# A nanobody against an acidic, helix-and-loop surface of a transcriptional regulator

Carboxylates and exposed backbone are awkward things to cover. Both are well solvated, so a binder that displaces their water has to supply hydrogen bonds in return, while still finding enough nonpolar surface to pack against. This site on a transcriptional regulator posed that problem to a nanobody (VHH), with acidic side chains on short helices beside a loop of alanine, glycine and proline. The structures here were all predicted, and each mutation's effect was deduced from computation, with nothing measured.

Target sequence: MASTPSVSELRRTKFARRLPAELSELAGPAHGTVSLPLHMAWSGLTQFDLERPRLRMSFYRIVLAEGMRDDLVQYLNHDLLISMWPVLRTLISRDIRDTWESAFTELTAHATAVA

Starting nanobody: QVQLQESGGGLVQAGGSLTLSCAVSGLTFSSYFMGWFRQAPGKEREFVAAIASSGSYTYYTDSVKGRFTISRDNAKNTVFLQMNSLKPEDTAVYYCAARRKGYGGFLTEPESYQYWGQGTQVTVSS

This is the structural model for those sequences.
Amino acid sequence: MASTPSVSELRRTKFARRLPAELSELAGPAHGTVSLPLHMAWSGLTQFDLERPRLRMSFYRIVLAEGMRDDLVQYLNHDLLISMWPVLRTLISRDIRDTWESAFTELTAHATAVA
Amino acid sequence: QVQLQESGGGLVQAGGSLTLSCAVSGLTFSSYFMGWFRQAPGKEREFVAAIASSGSYTYYTDSVKGRFTISRDNAKNTVFLQMNSLKPEDTAVYYCAARRKGYGGFLTEPESYQYWGQGTQVTVSS
Repeated sequence: MASTPSVSELRRTKFARRLPAELSELAGPAHGTVSLPLHMAWSGLTQFDLERPRLRMSFYRIVLAEGMRDDLVQYLNHDLLISMWPVLRTLISRDIRDTWESAFTELTAHATAVA
Repeated sequence: QVQLQESGGGLVQAGGSLTLSCAVSGLTFSSYFMGWFRQAPGKEREFVAAIASSGSYTYYTDSVKGRFTISRDNAKNTVFLQMNSLKPEDTAVYYCAARRKGYGGFLTEPESYQYWGQGTQVTVSS
């Protein structure tokens, strides 16, 4: 009848709890310099200039990997996430990537276009 | 023409409750995040709470968590702030504000909100 979920399924369920209900809830800044909150700033670099592509990519990787729902909504920008996704999807864990792509079809369309 | 009209302010004793309402017209309400800000005399306007356009996400400044609840009714184009366990420190003019979903500024910054109400006074006596 019921089956025991795998470790990967459990991880994906935990990541899914953090997702916004829709990508349009993402309300983060598109420009300027952003500061990581302390609970995510364990790498030492706390300031990220969103005008610099390498720094912006690093910031998005950290927020996707470490962020709770409030962090995702407040630090990720809707349009930037979509435009950066073809590269971002190669830099984040498979569980995070699969969770986001299964939830938001906009991300799947962009991944296909790059390929 | 966009209009935001707050109501429900007044004088209340510490520990009491108030419900603020903000009626919104002239925009597609379901396309906007709504926020409440407040400003005490001599202080800068500060973020209180925000709610996503669908109602599925809410966020609060730390000093009001557990005491205040933001909600919205998209059928009535109205956003609400239920304020419980009020303290004298909550005394301020409360402003309703609207920002388009997808806008690229910080959710907690007044500059990210395109439309503002006139404000309603809340006074909490000890």

Numbering runs sequentially along each chain, without an antibody scheme. In the starting model, the nanobody's Phe33, Ala52, Ser54 and Ser56 surrounded target Glu25. Its Tyr57 and Tyr59 lay against the target helix bearing Asp70 and Gln74, and CDR3 followed the target loop from Ala27 to Ala30. Each variant was made from the baseline, meaning the best design up to that point, and compared with it.

## CDR3 and the target loop

The first variant, Y103W/F106I, changed two CDR3 aromatics. Tyr103 had only grazed target Ala27, Gly28 and Asn77, whereas Phe106 had rested on target Pro29 and Val34. The variant was a better predicted binder and became the baseline. Trp103 was as peripheral as the tyrosine, and Ile106 kept Pro29 but gave up Val34. Elsewhere, the nanobody's Arg99 gained a hydrogen bond to the backbone of target Ala27. A smaller residue at 106 may have let CDR3 settle differently, though this variant alone could not separate the two mutations.

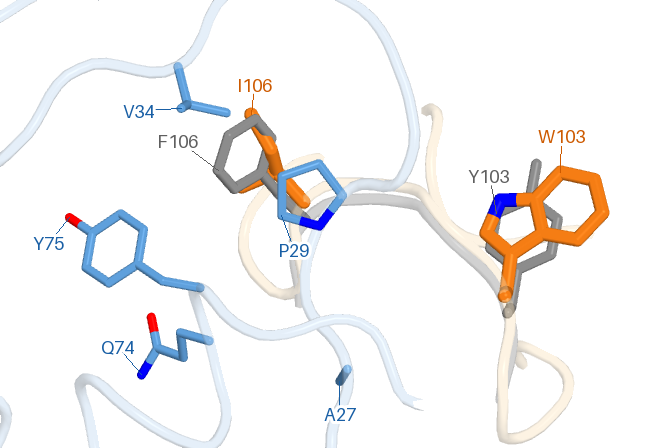
Y103W/F106I, with old side chains in gray, new ones in orange, and target Ala27, Pro29, Val34, Gln74 and Tyr75 in blue. Only one of the repeated predictions is pictured each time, with dashes for its possible hydrogen bonds; some don't hold up in repeat predictions, and the text doesn't count them.

R99K/K101Y replaced that arginine together with Lys101, a CDR3 residue that just brushed target Ser24. The modelled interaction became much weaker. The nanobody could no longer be placed reliably, so there were no new contacts to interpret. Lysine is shorter than arginine and might have missed the Ala27 backbone, but the new tyrosine could equally have been responsible.

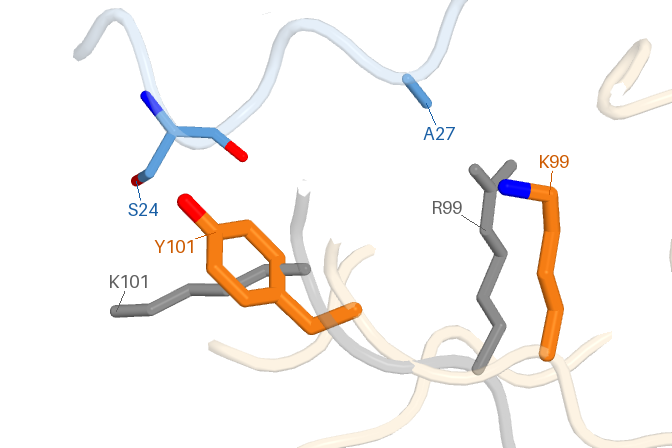
R99K/K101Y with target Ser24 and Ala27.

## The aromatics around target Glu25 and Asp70

In CDR1, Phe33 lay against target Glu25 and Ala27, and F33N exchanged its ring for a small amide. This was computed to be strongly unfavorable, with no dependable binding mode. Asparagine probably could not cover the alanine methyl group and the aliphatic stem of the glutamate as the ring had.

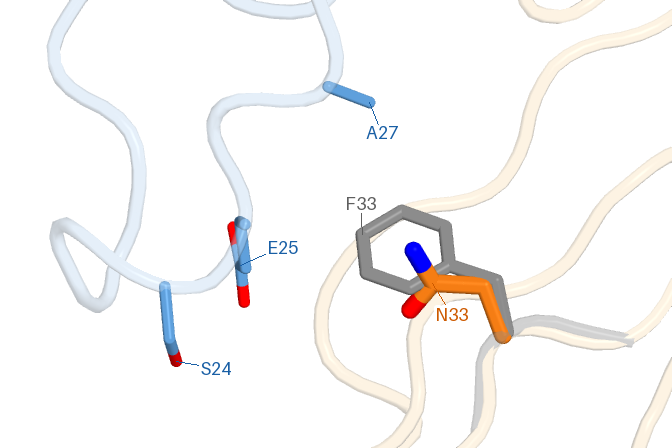
F33N overlaid on the baseline pose, with target Ser24, Glu25 and Ala27.

Y57F removed only a hydroxyl from CDR2. Tyr57 had contacted target Glu25, Arg69, Asp70 and Val73, and hydrogen-bonded to Asp70 and Gln74. The result was a far poorer predicted binder whose position on the target was uncertain. Since the ring was retained, the hydroxyl seemed to matter, plausibly because a group covering a carboxylate needs to offer it a donor.

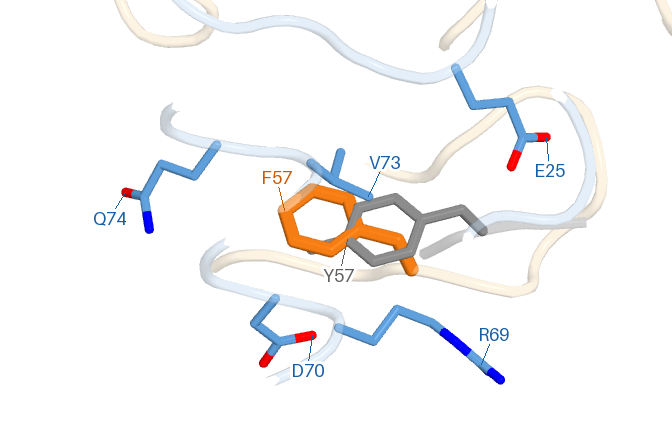
Y57F among target Glu25, Arg69, Asp70, Val73 and Gln74.

With F33L, the CDR1 ring over target Glu25 and Ala27 gave way to a branched aliphatic side chain. The modelled interaction weakened sharply, and no trustworthy pose emerged. Taken with the asparagine result, this suggested that hydrophobicity was insufficient and that the size or flat face of phenylalanine counted.

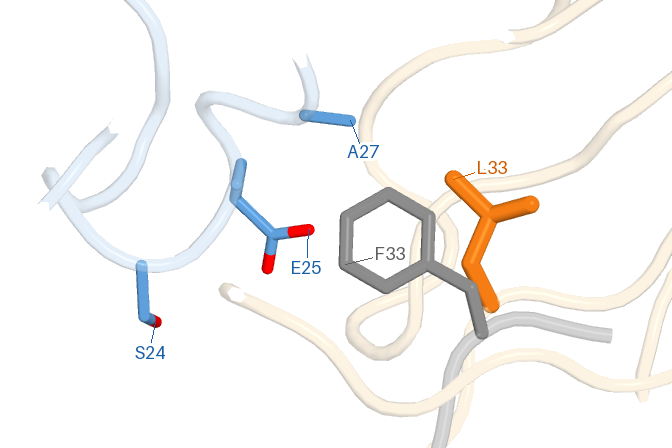
F33L beside target Ser24, Glu25 and Ala27.

Y57E put a carboxylate in place of the phenol that spanned target Glu25 and Asp70. It made a much poorer predicted binder, again without a well-defined complex. Ring packing and the donor were both gone, and a negative charge between two acidic residues was likely to be repelled.

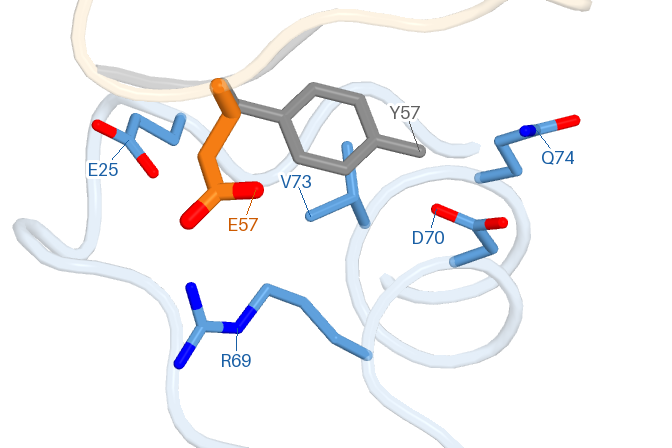
Y57E overlaid on the baseline pose, with target Glu25, Arg69, Asp70, Val73 and Gln74.

## The tips of CDR2 and CDR3

W103Y restored the original residue where Trp103 skimmed target Ala27, Gly28 and Asn77. Predicted binding was essentially unchanged, and the baseline kept its tryptophan. Tyrosine made the same glancing contacts. Because this variant differed from the start only by F106I, it pointed to the isoleucine as the source of the earlier gain.

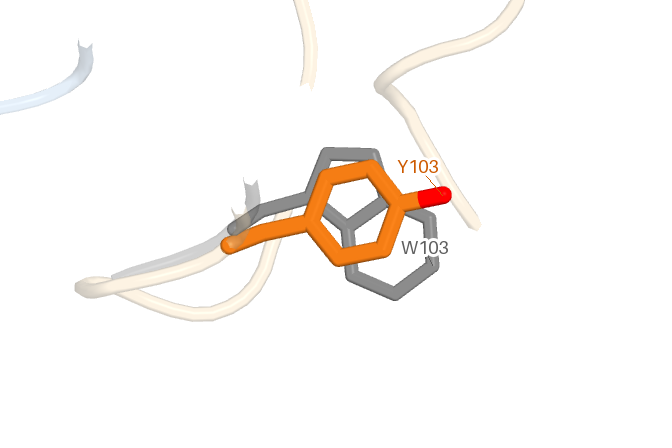
W103Y, with no target residue near enough to be drawn.

Ser56 in CDR2 hydrogen-bonded to target Glu25, and S56Y moved its hydroxyl to the far end of an aromatic ring. The mutation was computed to be highly unfavorable and left the docking unresolved. The bond probably depended on a short side chain, since tyrosine would carry its hydroxyl several ångströms farther out.

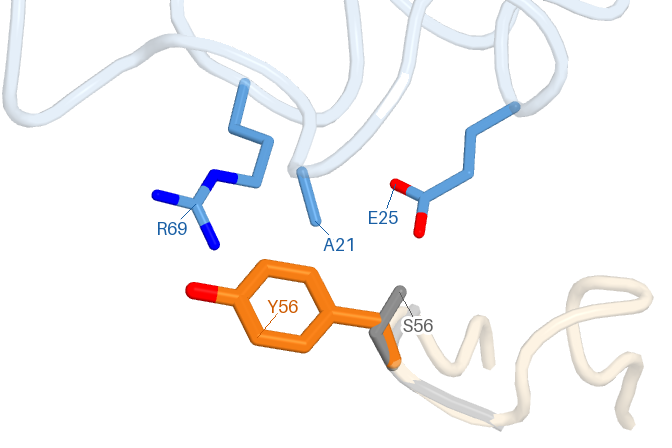
S56Y overlaid on the baseline pose, with target Ala21, Glu25 and Arg69.

Y57I/G104E altered both loops, replacing the tyrosine bonded to target Asp70 and Gln74 and a CDR3 glycine whose backbone hydrogen-bonded to that of target Ala30. The modelled interaction was far weaker, and the partners found no convincing arrangement. Isoleucine lacked the hydroxyl already implicated at 57, which may have been enough, so the glutamate's share was unknown.

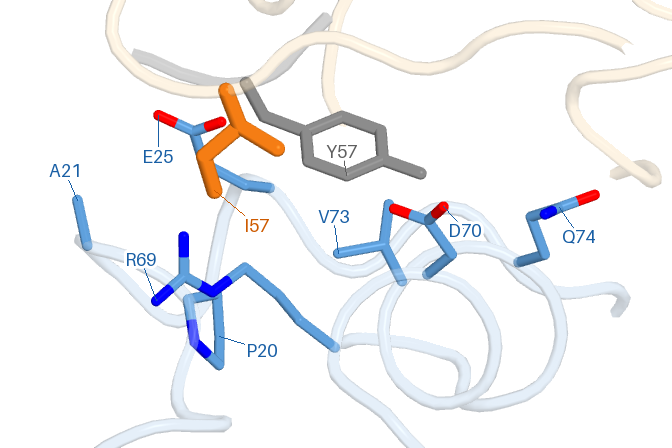
Y57I with nearby target residues, including Glu25, Asp70, Val73 and Gln74.

Y57E/R99H combined glutamate at the acidic patch with histidine in place of the arginine that reached the backbone of target Ala27. This too was a much poorer predicted binder that could not be docked with confidence. Y57E had been very costly alone, so the pair said little about histidine at 99.

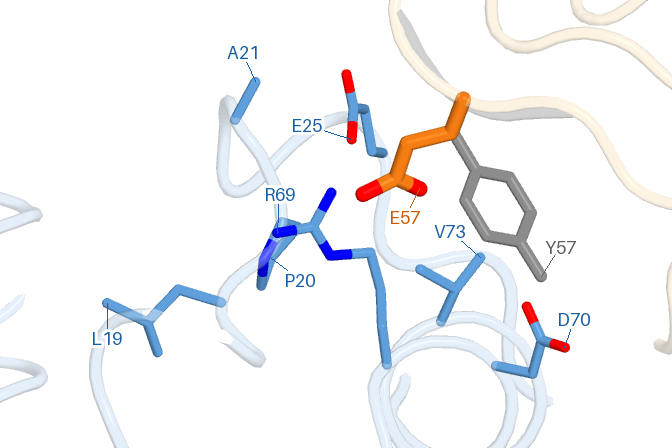
Y57E overlaid on the baseline pose, with target residues including Glu25, Arg69, Asp70 and Val73.

G104D changed only the glycine paired with the main chain of target Ala30, adding a short acidic side chain. The computed effect was strongly unfavorable. With no reliable pose, the cause could only be guessed: so close to the target loop, a carboxylate may have been both crowded and poorly solvated.

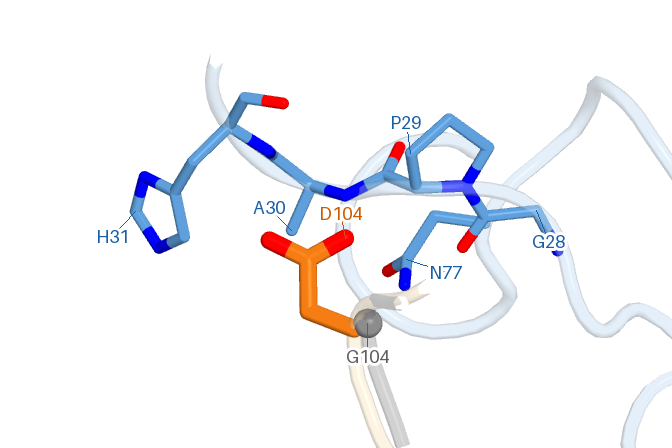
G104D overlaid on the baseline pose, with target Gly28, Pro29, Ala30, His31 and Asn77.

G104I placed a nonpolar, β-branched residue at the same backbone contact with target Ala30. Again the modelled interaction weakened greatly and the binding mode was undefined. Charge could therefore not be the whole explanation at 104, and side chains of this bulk were probably too large for the space.

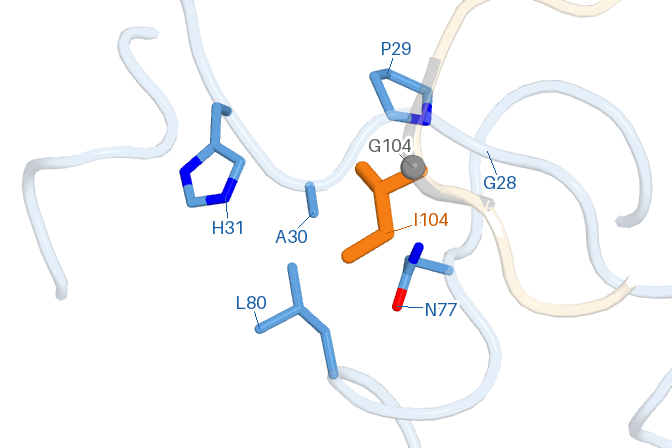
G104I overlaid on the baseline pose, with target Gly28 through His31, Asn77 and Leu80.

Back in CDR2, S56H/Y59S replaced the serine bonded to target Glu25 and the tyrosine resting on target Asp70 and Gln74. A far poorer predicted binder resulted. His56 leaned on target Ala21 instead of bonding to Glu25, and Ser59 hydrogen-bonded to Gln74 without supplying the ring's packing. The new contacts apparently did not repay the old ones, although the loss could not be assigned to either mutation.

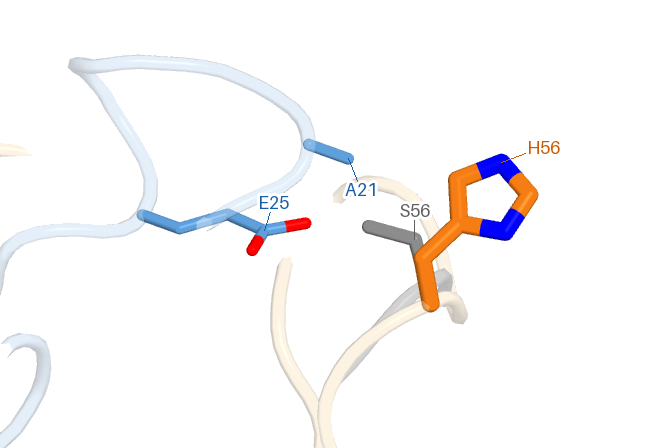
S56H with target Ala21 and Glu25.

## CDR3 between the target's helix and loop

L107F enlarged a CDR3 leucine that, in the baseline, sat against target Gln74. The modelled interaction grew stronger, and the mutation was carried forward. Phe107 covered both Val73 and Gln74, and the pose shifted. The nanobody's Ile106 now met target Gln74 and Tyr75, and its Lys101 hydrogen-bonded to target His78. In exchange, Phe33 lost its packing with target Glu25, Tyr59 came off target Gln74, and Gly104 lost its backbone bond to target Ala30. The broader ring seemed to have drawn CDR3 onto the helix, where added packing outweighed those losses.

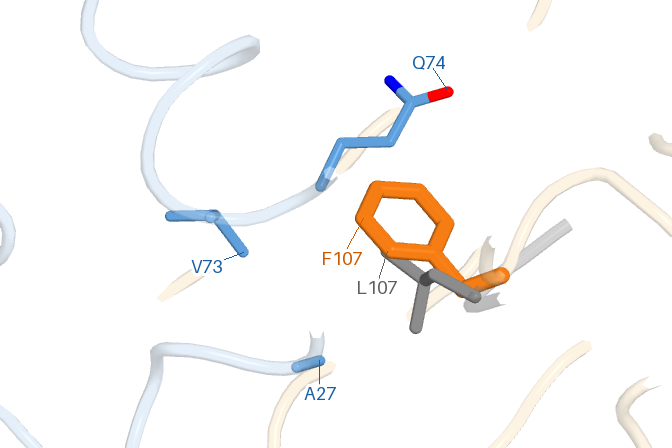
L107F with target Ala27, Val73 and Gln74.

In this pose Gly104 only lightly touched target Pro29 and His31, and G104A gave it a methyl group. The mutation was computed to be favorable, making this variant the baseline. Ala104 packed against His31, presumably filling a small gap. Alanine was smaller than the earlier replacements, but it was also tried after the Ala30 bond had gone, so either size or the new setting could have explained the difference.

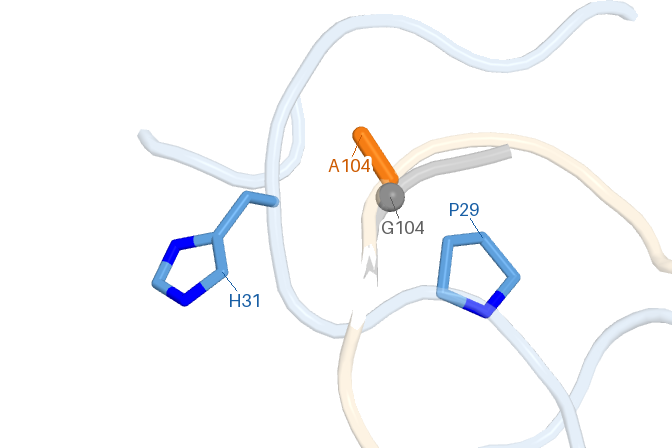
G104A beside target Pro29 and His31.

## The CDR2 tyrosines and CDR3 glycines

Y57K/G102N introduced a positive charge at Tyr57, which still contacted target Glu25 and Val73 and bonded to Asp70. It also added an amide at Gly102, on the fringe of target Ala30, His31 and Asn77. The variant was a much poorer predicted binder. Lys57 formed a salt bridge with target Glu22 and lay along Ser24 and Glu25, while Asn102 bonded to target Asn77. The pose moved, taking the nanobody's Tyr59 from Asp70 to Val73 and Glu25, where it bonded to the glutamate's backbone. The bonds from Ser56 to target Glu25 and from Arg99 to target Ala27 disappeared. Attractive-looking polar contacts had apparently come at the expense of the established ones, though neither mutation was tested alone.

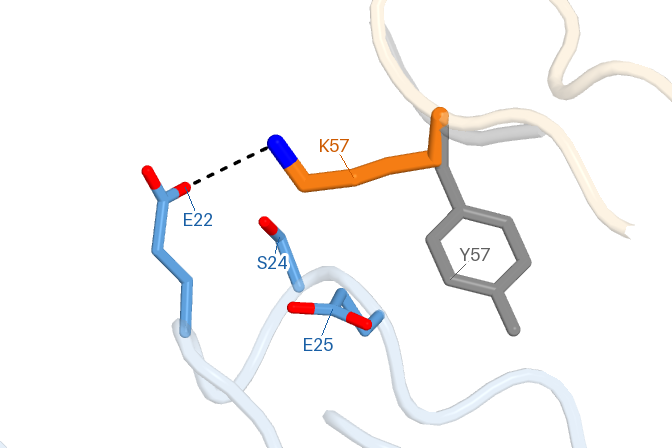
Y57K with target Glu22, Ser24 and Glu25, the earlier nanobody overlaid on the variant's pose.

Y59W widened the CDR2 ring that rested on target Asp70. The modelled interaction became much weaker. Trp59 still lay on Asp70, and the visible changes were in CDR3, where Gly102 gained a backbone bond to target Ala30 and Ala104 lost its packing with target His31. The indole may have tilted the nanobody, but the contacts did not fully explain so large a drop.

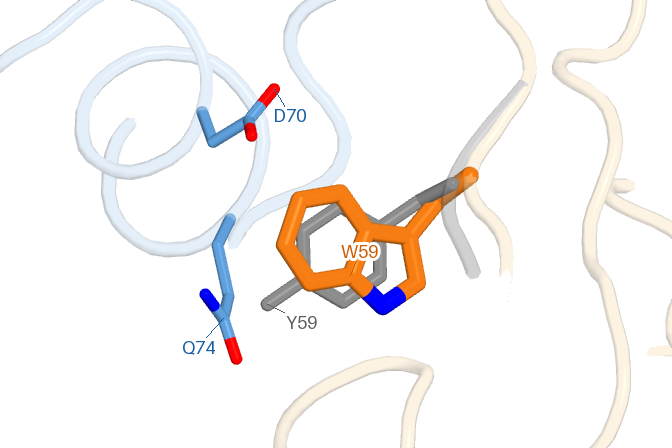
Y59W with target Asp70 and Gln74.

G105L added a hydrophobic side chain to a CDR3 glycine in marginal contact with target Pro29 and His31. It was computed to be unfavorable, though less severely than the other losses. Leu105 merely grazed Pro29, so it gained no real packing and may have strained a turn that suited glycine.

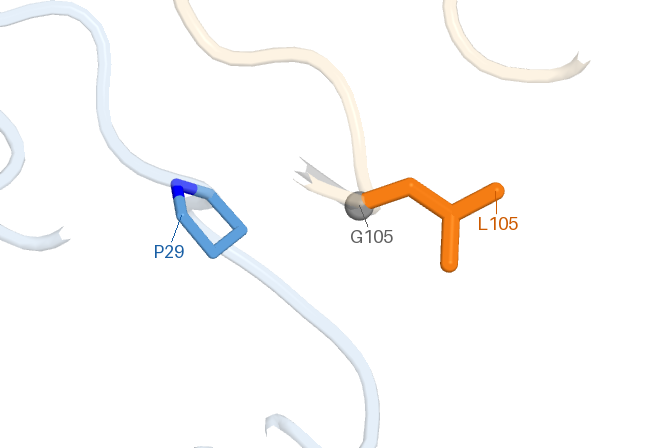
G105L beside target Pro29.

## The interface as a whole

The best design carried Y103W/G104A/F106I/L107F. It was a far better predicted binder than the starting nanobody, although its interface was modelled with only moderate confidence.

Final nanobody: QVQLQESGGGLVQAGGSLTLSCAVSGLTFSSYFMGWFRQAPGKEREFVAAIASSGSYTYYTDSVKGRFTISRDNAKNTVFLQMNSLKPEDTAVYYCAARRKGWAGIFTEPESYQYWGQGTQVTVSS

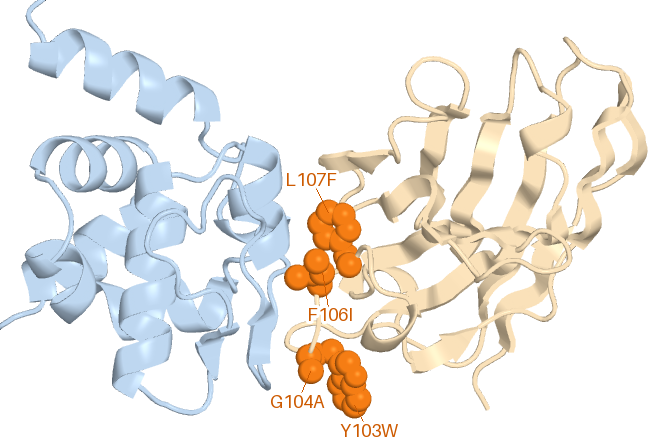
The final complex, with the target in pale blue, the nanobody in pale orange, and side chains that differ from the start as orange spheres.

On the acidic side of the site, the predictions favored neutral, well-placed donors backed by aromatic rings. The nanobody's Ser56 gave target Glu25 a hydroxyl at short range, and Tyr57 bonded to target Asp70 while covering Glu25 and Val73. Phe33 lay on target Ala27 and Tyr59 on target Asp70. Arg99 bonded to the Ala27 backbone and Thr108 to target Gln74, although the arginine was only ever changed alongside another residue and the threonine was never varied.

In CDR3, the predictions favored nonpolar side chains matched to the available space: alanine at 104 against target His31, isoleucine at 106 against target Gln74 and Tyr75, and phenylalanine at 107 against target Val73 and Gln74. Position 103 accepted tyrosine and tryptophan about equally. The predictions argued against removing the ring at 33 or the hydroxyl at 57, placing an acid between the target's carboxylates, and putting tryptophan at 59 or bulky side chains at 56, 104 or 105.